# Tuning an antibody against an Enterobacterales prophage protein

The target was a prophage protein from Enterobacterales, or possibly one domain of it. The site was a largely helical surface with a short, threonine-rich loop, offering a mix of nonpolar and charged side chains.

Target sequence: MRKEKCLEDAMNQVLQAQAVLSVWLKTTTTDDGDVPDMIDAVMTILNGAADVIAEHIPTGAGAENE

The binder was an antibody Fv, made of a heavy and a light variable domain. Residue numbers run sequentially along each chain.

Starting design: VH: QVQLVQSGGGVVQPGRSLKLSCLASGYISDFSIINWVKQRPGRGLEWIGRILLILDTTHYNQDFKDRFTISRDKSKNTLYLQMNSLRPEDTAVYYCAREFLNSAQDWGQGTLVTVSS VL: DIQMTQSPSTLSASVGDRVTITCKASENVRSYLSWYQQKPGKAPKLLIYGASNLQTGVPSRFSGSGSGTDFTLTISSLQPDDFATYYCGQDYGSLSTFGQGTKVEVK

Predicted complex (target, then binder):
């Protein structure tokens, strides 16, 4: 089981999604119509979410044993 | 933290070729992007191009795409800048820089290339 | 290509001054704009990303604002360590571009 790592895993999944979007944006040109704006919209939605999750992870990414 | 250690610079004659290396010490996420940046002495920064590691694709500033090629050897964790048909105006310090999520950036120490007859 | 124009090219200032540097993009880059600091003989250092987000370890006297085409870097109270050259860079889409730089020097 990965109970103590579930929050860290969720934080990393958000960061990975943002990384995918960032890379995707860098493949776009003016010929891609609204696609860059759609990518930017999702990046805006995700902004700050990983930070909030990180605030709820104890030091050492473990249980509340501190 | 990734450290980028650059090598391969030196003095070369016009018309020759040179291949710069950028060794990544430590883990690089597949979602990292490696940029190459040129800076002529006393001048500003000029973006050369990038490699998107997860896609293994490259994008170039139009001014460089005919002479410069960015590549990667994953087994050596090394990025390369191949520079062909060198000119005196290519005399510059060349940086490799890693970016992750637009916010995490690690810069190499720079490699001086001098093109003189 | 998206052109980035910085103003001023050179700025003379004293410790304690409020310093403002502007960057104008020829096309809308949304908020994909970064600010860099560079001292002689060293690689650039990221200060601000996404127009207004302070990079970890950067003093809070640095701030960024703007979106679209007009962006500003502000140093609220200039310190001796802040005499350097500053660059903006846009990263919207497949190509990136730097501004020409702004040198902040001792008055």
């Amino acid at each position: 089981m990965r109970k103590e790592k579930c929050l860290e895993d969720a934080m990393n999944q958000v960061l990975q999604a943002q990384a995918v979007l960032s890379v995707w944006l860098k493949t776009t040109t003016t010929d891609d119509g609204d696609v860059p704006d759609m990518i930017d919209a999702v990046m805006t939605i995700l902004n700050g979410a990983a930070d909030v999750i990180a605030e709820h992870i104890p030091t050492g990414a473990g249980a509340e044993n501190e | 933290q990734v450290q980028l250690v650059q090598s391969g610079g030196g003095v070369v004659q016009p018309g020759r070729s040179l291949k710069l290396s950028c060794l990544a010490s430590g883990y690089i996420s597949d979602f990292s992007i490696i940029n190459w940046v040129k800076q002529r002495p006393g001048r500003g920064l000029e973006w050369i191009g990038r490699i998107l590691l997860i896609l293994d694709t490259t994008h170039y500033n139009q001014d460089f795409k005919d002479r410069f090629t960015i590549s990667r050897d994953k087994s050596k964790n090394t990025l390369y800048l191949q520079m062909n048909s060198l000119r005196p105006e290519d005399t510059a310090v060349y940086y490799c820089a890693r970016e992750f999520l637009n916010s995490a950036q690690d810069w190499g120490q720079g490699t001086l290339v001098t093109v003189s007859s | 290509d998206i052109q980035m124009t910085q103003s001023p090219s050179t700025l003379s200032a004293s410790v304690g001054d409020r310093v403002t540097i502007t960057c104008k993009a020829s096309e809308n880059v949304r908020s994909y704009l970064s600010w860099y600091q560079q001292k002689p003989g060293k690689a650039p250092k990221l200060l601000i990303y996404g127009a207004s987000n302070l990079q970890t370890g950067v003093p809070s006297r640095f701030s960024g604002s703007g979106s679209g085409t007009d962006f500003t870097l502000t140093i609220s109270s200039l310190q001796p360590d802040d005499f350097a050259t500053y660059y903006c860079g846009q990263d919207y889409g497949s190509l990136s571009t730097f501004g020409q730089g702004t040198k902040v020097e001792v008055k």

At the start, the heavy chain lay along the target from Gln18 to Lys26, while the light chain reached Leu25, Pro36, Asp37 and Asp40. Every structure and outcome here was computed from models of the interface, not measured. Each trial modified the current lead, and its mutations were carried forward only if they improved on it.

## Trial 1: light Y32F

Light Y32F was expected to weaken the complex. Tyr32, in CDR-L1, had packed against the target's Leu25 and Asp40 and hydrogen-bonded to Asp40. Phenylalanine kept the packing and also reached Met43, but it had no hydroxyl for the bond. That polar link was probably worth more than the added nonpolar contact.

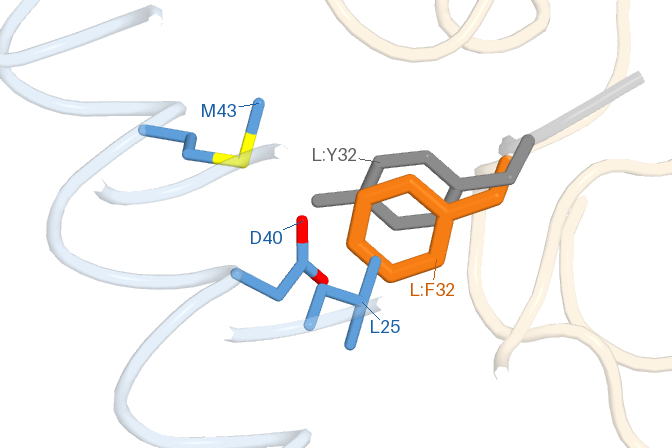
Light Y32F near Leu25, Asp40 and Met43, with the old side chain in gray, the new one in orange and target residues in blue. The close-ups each come from a single predicted structure, whose polar contacts are dashed; a bond that most other predictions lack is treated as absent in the text.

## Trial 2: heavy R50Y/light S94D

With heavy R50Y/light S94D installed, the antibody was predicted to be an inferior binder. In CDR-H2, tyrosine lay against the target's Lys26, as arginine had. In CDR-L3, Ser94 had only grazed the target's Leu25, Lys26 and Thr28, while aspartate rested on Thr29. These contacts did not explain the decline, and neither mutation was tested alone.

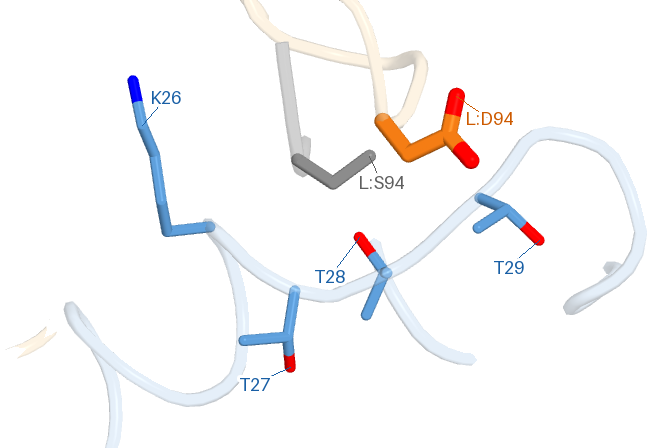
Light S94D beside the target's Lys26, Thr27, Thr28 and Thr29.

## Trial 3: heavy I54L

Against the current lead, heavy I54L was predicted to leave binding about the same. Ile54, in CDR-H2, had brushed the target's Val23. Leucine settled more fully against it, and heavy Phe31 picked up the target's Gln16. Two nonpolar side chains of equal size apparently served equally well, so isoleucine stayed.

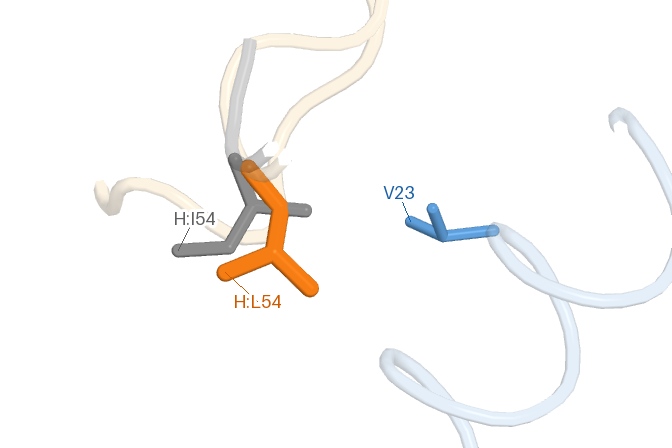
Heavy I54L next to the target's Val23.

## Trial 4: light R30K

Under light R30K, the modelled interface became neither appreciably stronger nor weaker. Arg30, in CDR-L1, had formed a salt bridge with the target's Asp37. Lysine kept the bridge and also leaned on Asp40, suggesting that either long, positive side chain suited this acidic patch. The lead retained arginine.

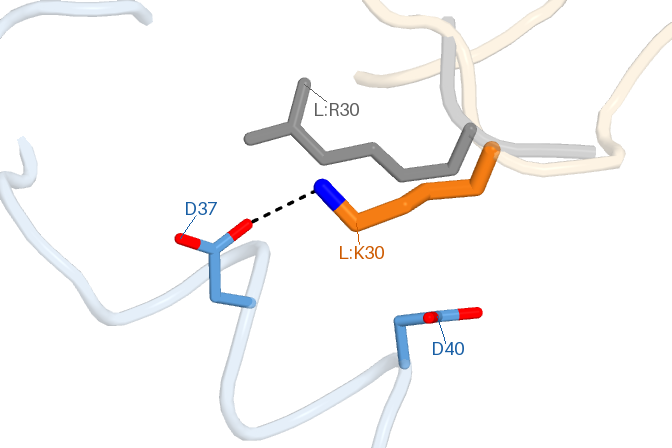
Light R30K facing the target's Asp37 and Asp40.

## Trial 5: light G93R

Predicted binding after light G93R was better than that of the current lead. With no side chain, Gly93 in CDR-L3 had made only glancing contact with the target's Leu25, Lys26 and Thr28. Arginine packed against Thr28, Thr29 and Pro36. It formed no salt bridge, so the gain likely came from its long side chain covering the loop and the proline beyond. This design became the current lead.

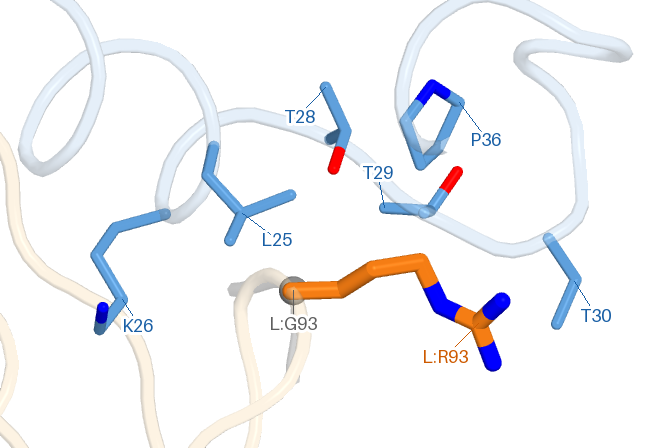
Light G93R among the target's Leu25, Lys26, Thr28, Thr29, Thr30 and Pro36.

## Trial 6: heavy I54L/light D91N

With heavy I54L/light D91N, the computed association seemed to deteriorate. Leu54 again packed on the target's Val23, though neighboring heavy Leu55 lost its hold there. In CDR-L3, Asp91 had scarcely touched the target's Lys26, while asparagine made a hydrogen bond to it involving the backbone.

Because I54L alone had been neutral on the earlier lead, D91N was the likelier cause. Removing a negative charge near the lysine may have cost more than the new bond returned.

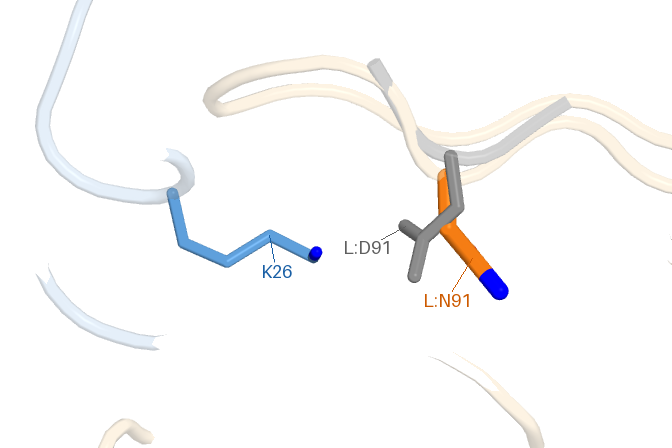
Light D91N beside the target's Lys26.

## Trial 7: light R93A

Light R93A was expected to loosen the complex. Where Arg93 had spanned the target's Thr28, Thr29 and Pro36, alanine held only Thr29. Like the original glycine, it seemed too short to cover this surface.

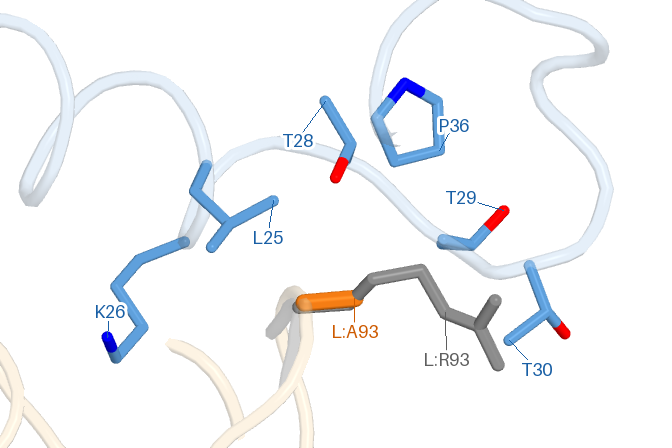
Light R93A with the target's Leu25, Lys26, Thr28, Thr29, Thr30 and Pro36.

## Trial 8: light Y92V

Carrying light Y92V, the antibody was predicted to be a far inferior binder. Tyr92, in CDR-L3, had lain against the target's Leu25 and Pro36 and, in this lead, hydrogen-bonded to Asp37. Valine hardly reached even Leu25.

The losses spread: light Arg93 left Pro36, heavy Leu52 left Lys26, and heavy Asn102 lost its backbone hydrogen bond with Ser22. The ring may have helped seat the whole antibody, which a short, branched side chain could not do.

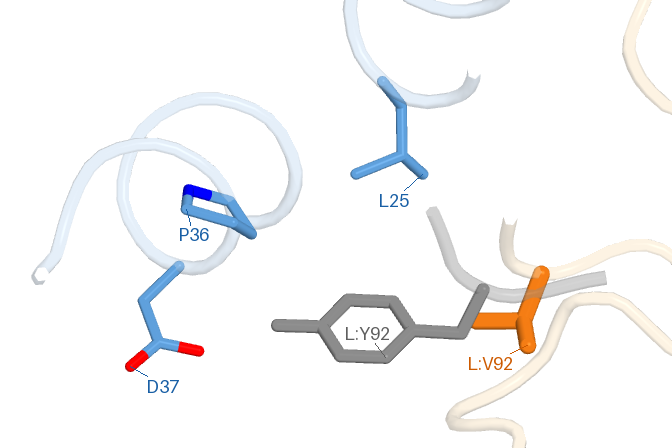
Light Y92V near the target's Leu25, Pro36 and Asp37.

## Trial 9: light R30G

Compared with the current lead, light R30G was predicted to make a poorer binder. Arg30 had paired with the target's Asp37 and rested against Asp40, whereas glycine made no lasting contact. The backbone hydrogen bond between heavy Asn102 and the target's Ser22 also disappeared. Since lysine had been tolerated, positive charge with enough reach was probably what counted.

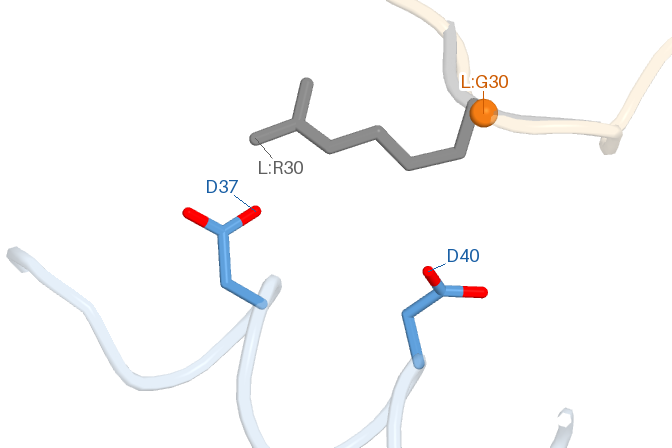
Light R30G opposite the target's Asp37 and Asp40.

## Trial 10: heavy F31S

Under heavy F31S, the modelled interface became weaker. Phe31, in CDR-H1, had covered a nonpolar patch formed by the target's Ala19, Val20 and Val23. Serine kept only Ala19. Heavy Ile33 gained contact with Val23, but that apparently did not make up for putting a small, polar residue over a greasy surface.

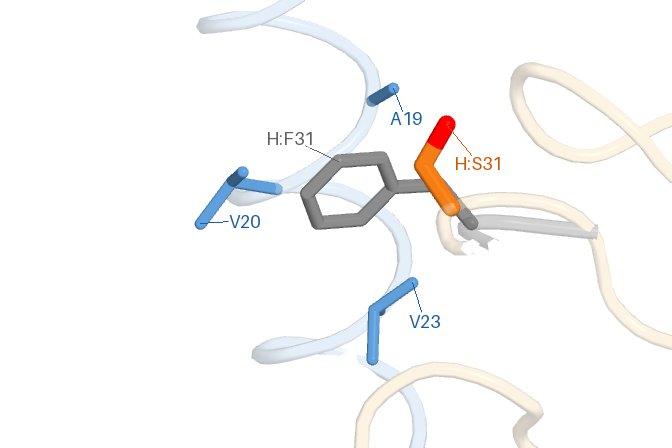
Heavy F31S over the target's Ala19, Val20 and Val23.

## Trial 11: heavy E99D

Predicted binding after heavy E99D was on par with that of the current lead. Glu99, in CDR-H3, had formed a salt bridge with the target's Lys26, and the shorter aspartate preserved it. The exact length of the acid seemed to matter little, and glutamate remained in the lead.

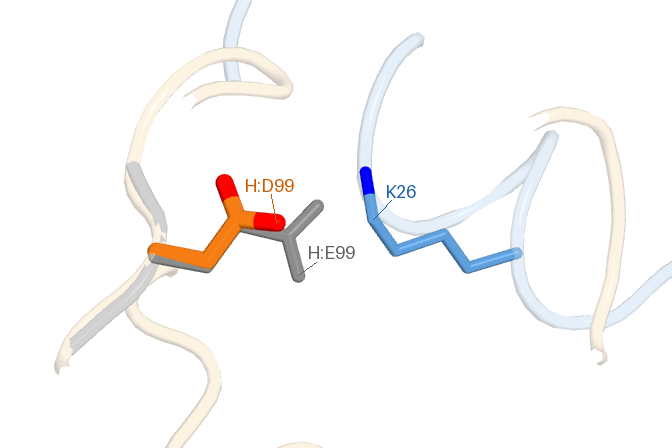
Heavy E99D facing the target's Lys26.

## Trial 12: heavy F31G/light Y32K

With heavy F31G/light Y32K, the computed association appeared to deteriorate sharply. Glycine gave up the packing of Phe31, merely skimming the target's Ala19 and Val23. Lysine traded the hydrogen bond of Tyr32 for a salt bridge to the target's Asp40, but lost Leu25.

Heavy Ile33, Leu52 and Ile54 picked up contacts on the target's valines, yet heavy Phe100 left Ala19 and heavy Asn102 stopped bonding to Ser22. The blame could not be divided, but the new salt bridge evidently did not offset losing both rings.

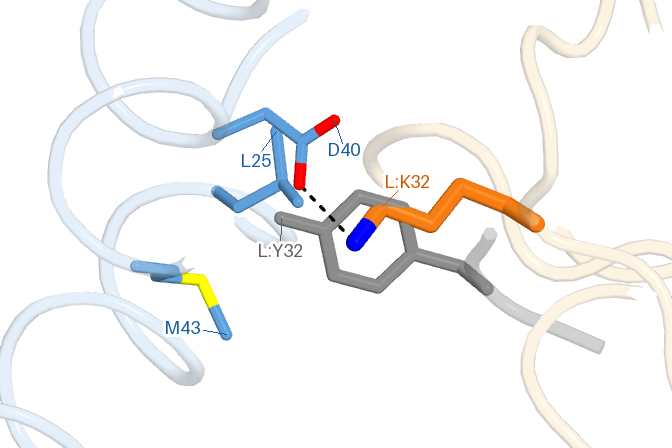
Light Y32K near the target's Leu25, Asp40 and Met43.

## Trial 13: heavy F31L/L101F

Heavy F31L/L101F was expected to strengthen the complex. Leu31 still covered the target's Ala19 and Val20, and although it released Val23, heavy Ile33 and Leu52 moved onto that residue. In CDR-H3, Phe101 kept the leucine's contacts with the target's Gln18 and Ala19 and extended to Met43, whose flexible side chain is a good partner for aromatic rings.

Heavy Asn102 lost its hydrogen bonds to Ser22 and Lys26, so better nonpolar packing may have outweighed them. Neither mutation could be credited separately, and both entered the current lead.

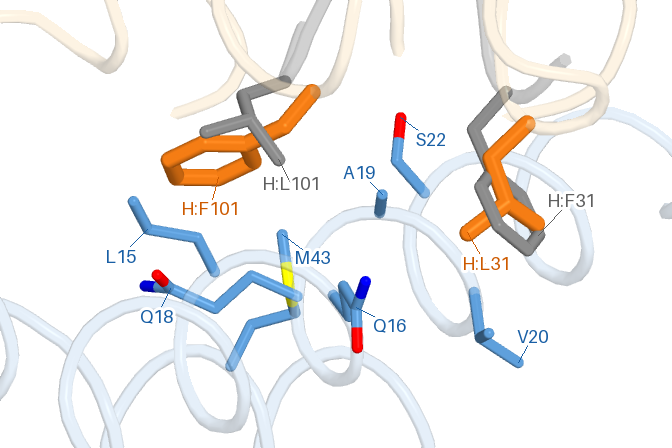
Heavy F31L/L101F along the target's Leu15, Gln16, Gln18, Ala19, Val20, Ser22 and Met43.

## Trial 14: light Y92E

With light Y92E in place, the antibody was predicted to bind less well. Glutamate kept the tyrosine's contact with the target's Leu25 but lost Pro36, and it brought a negative charge into the neighborhood of Asp37.

Elsewhere, heavy Leu52 left Val23 and Lys26, heavy Phe101 left Met43, and heavy Arg50 came close to the like-charged Lys26. Heavy His59 gained Lys26 and Asn102 regained a bond to Ser22, but not to any net benefit. As with valine, removing the ring seemed to unsettle both chains.

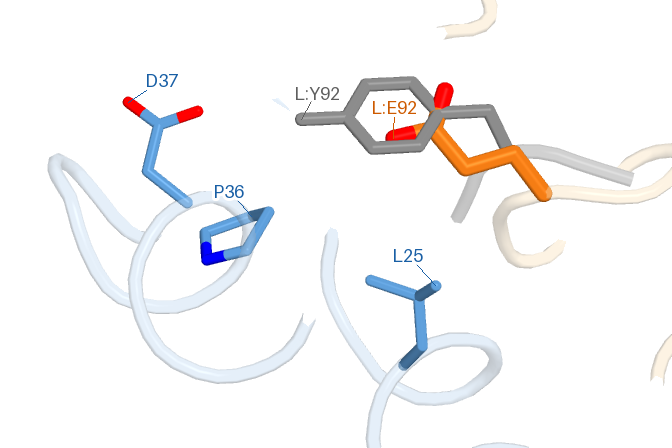
Light Y92E beside the target's Leu25, Pro36 and Asp37.

## Trial 15: heavy L52M/light R30G

Against the current lead, heavy L52M/light R30G was predicted to give a far poorer binder. In CDR-H2, methionine kept the target's Lys26 but exchanged Val23 for Thr27. Glycine again forfeited the Asp37 salt bridge and the Asp40 contact. Heavy Leu55 also left Val23 and light Tyr92 left Pro36, though light Asp91 gained a salt bridge with Lys26.

R30G alone had cost less on an earlier lead, so L52M may have added to the damage, but it was never tested by itself.

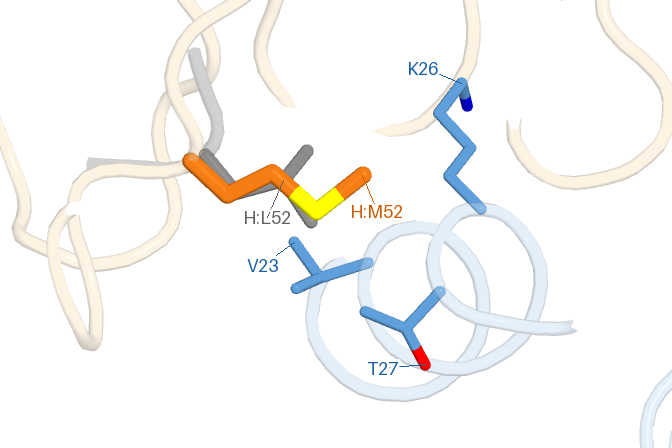
Heavy L52M near the target's Val23, Lys26 and Thr27.

## The final design

The best design came from trial 13 and carried heavy F31L/L101F together with light G93R. It was predicted to bind far better than the starting antibody, with moderate confidence in the modelled interface.

Final design: VH: QVQLVQSGGGVVQPGRSLKLSCLASGYISDLSIINWVKQRPGRGLEWIGRILLILDTTHYNQDFKDRFTISRDKSKNTLYLQMNSLRPEDTAVYYCAREFFNSAQDWGQGTLVTVSS VL: DIQMTQSPSTLSASVGDRVTITCKASENVRSYLSWYQQKPGKAPKLLIYGASNLQTGVPSRFSGSGSGTDFTLTISSLQPDDFATYYCGQDYRSLSTFGQGTKVEVK

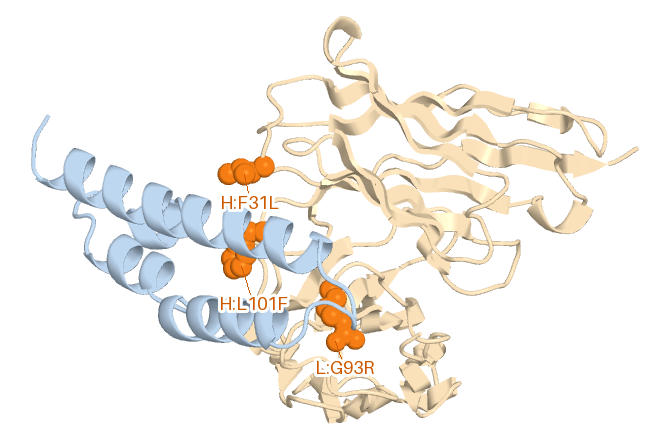
The final complex, with the target in pale blue, the binder in pale orange and side chains that differ from the start as orange spheres.

## What this target wants

On the heavy chain, the predictions favored substantial nonpolar side chains over the target's Ala19, Val20 and Val23, supplied by positions 31, 33, 52 and 55. Leu31 did well when paired with Phe101, which reached Met43. The target's Lys26 was met by an acid at heavy 99, either glutamate or aspartate, and light Asp91 appeared worth keeping nearby.

On the light chain, they favored arginine or lysine at 30 for the target's Asp37, and tyrosine at 32 to combine packing on Leu25 with a hydrogen bond to Asp40. Tyrosine at 92 covered Leu25 and Pro36, while a long side chain at 93, here arginine, spanned Thr28, Thr29 and Pro36.

The predictions argued against small residues at heavy 31, light 30 and light 93, against removing the hydroxyl of light Tyr32, and against trading light Tyr92 for a short or acidic side chain. A new hydrogen bond or salt bridge was no guarantee of progress, and both modelled gains came with broader packing against the target.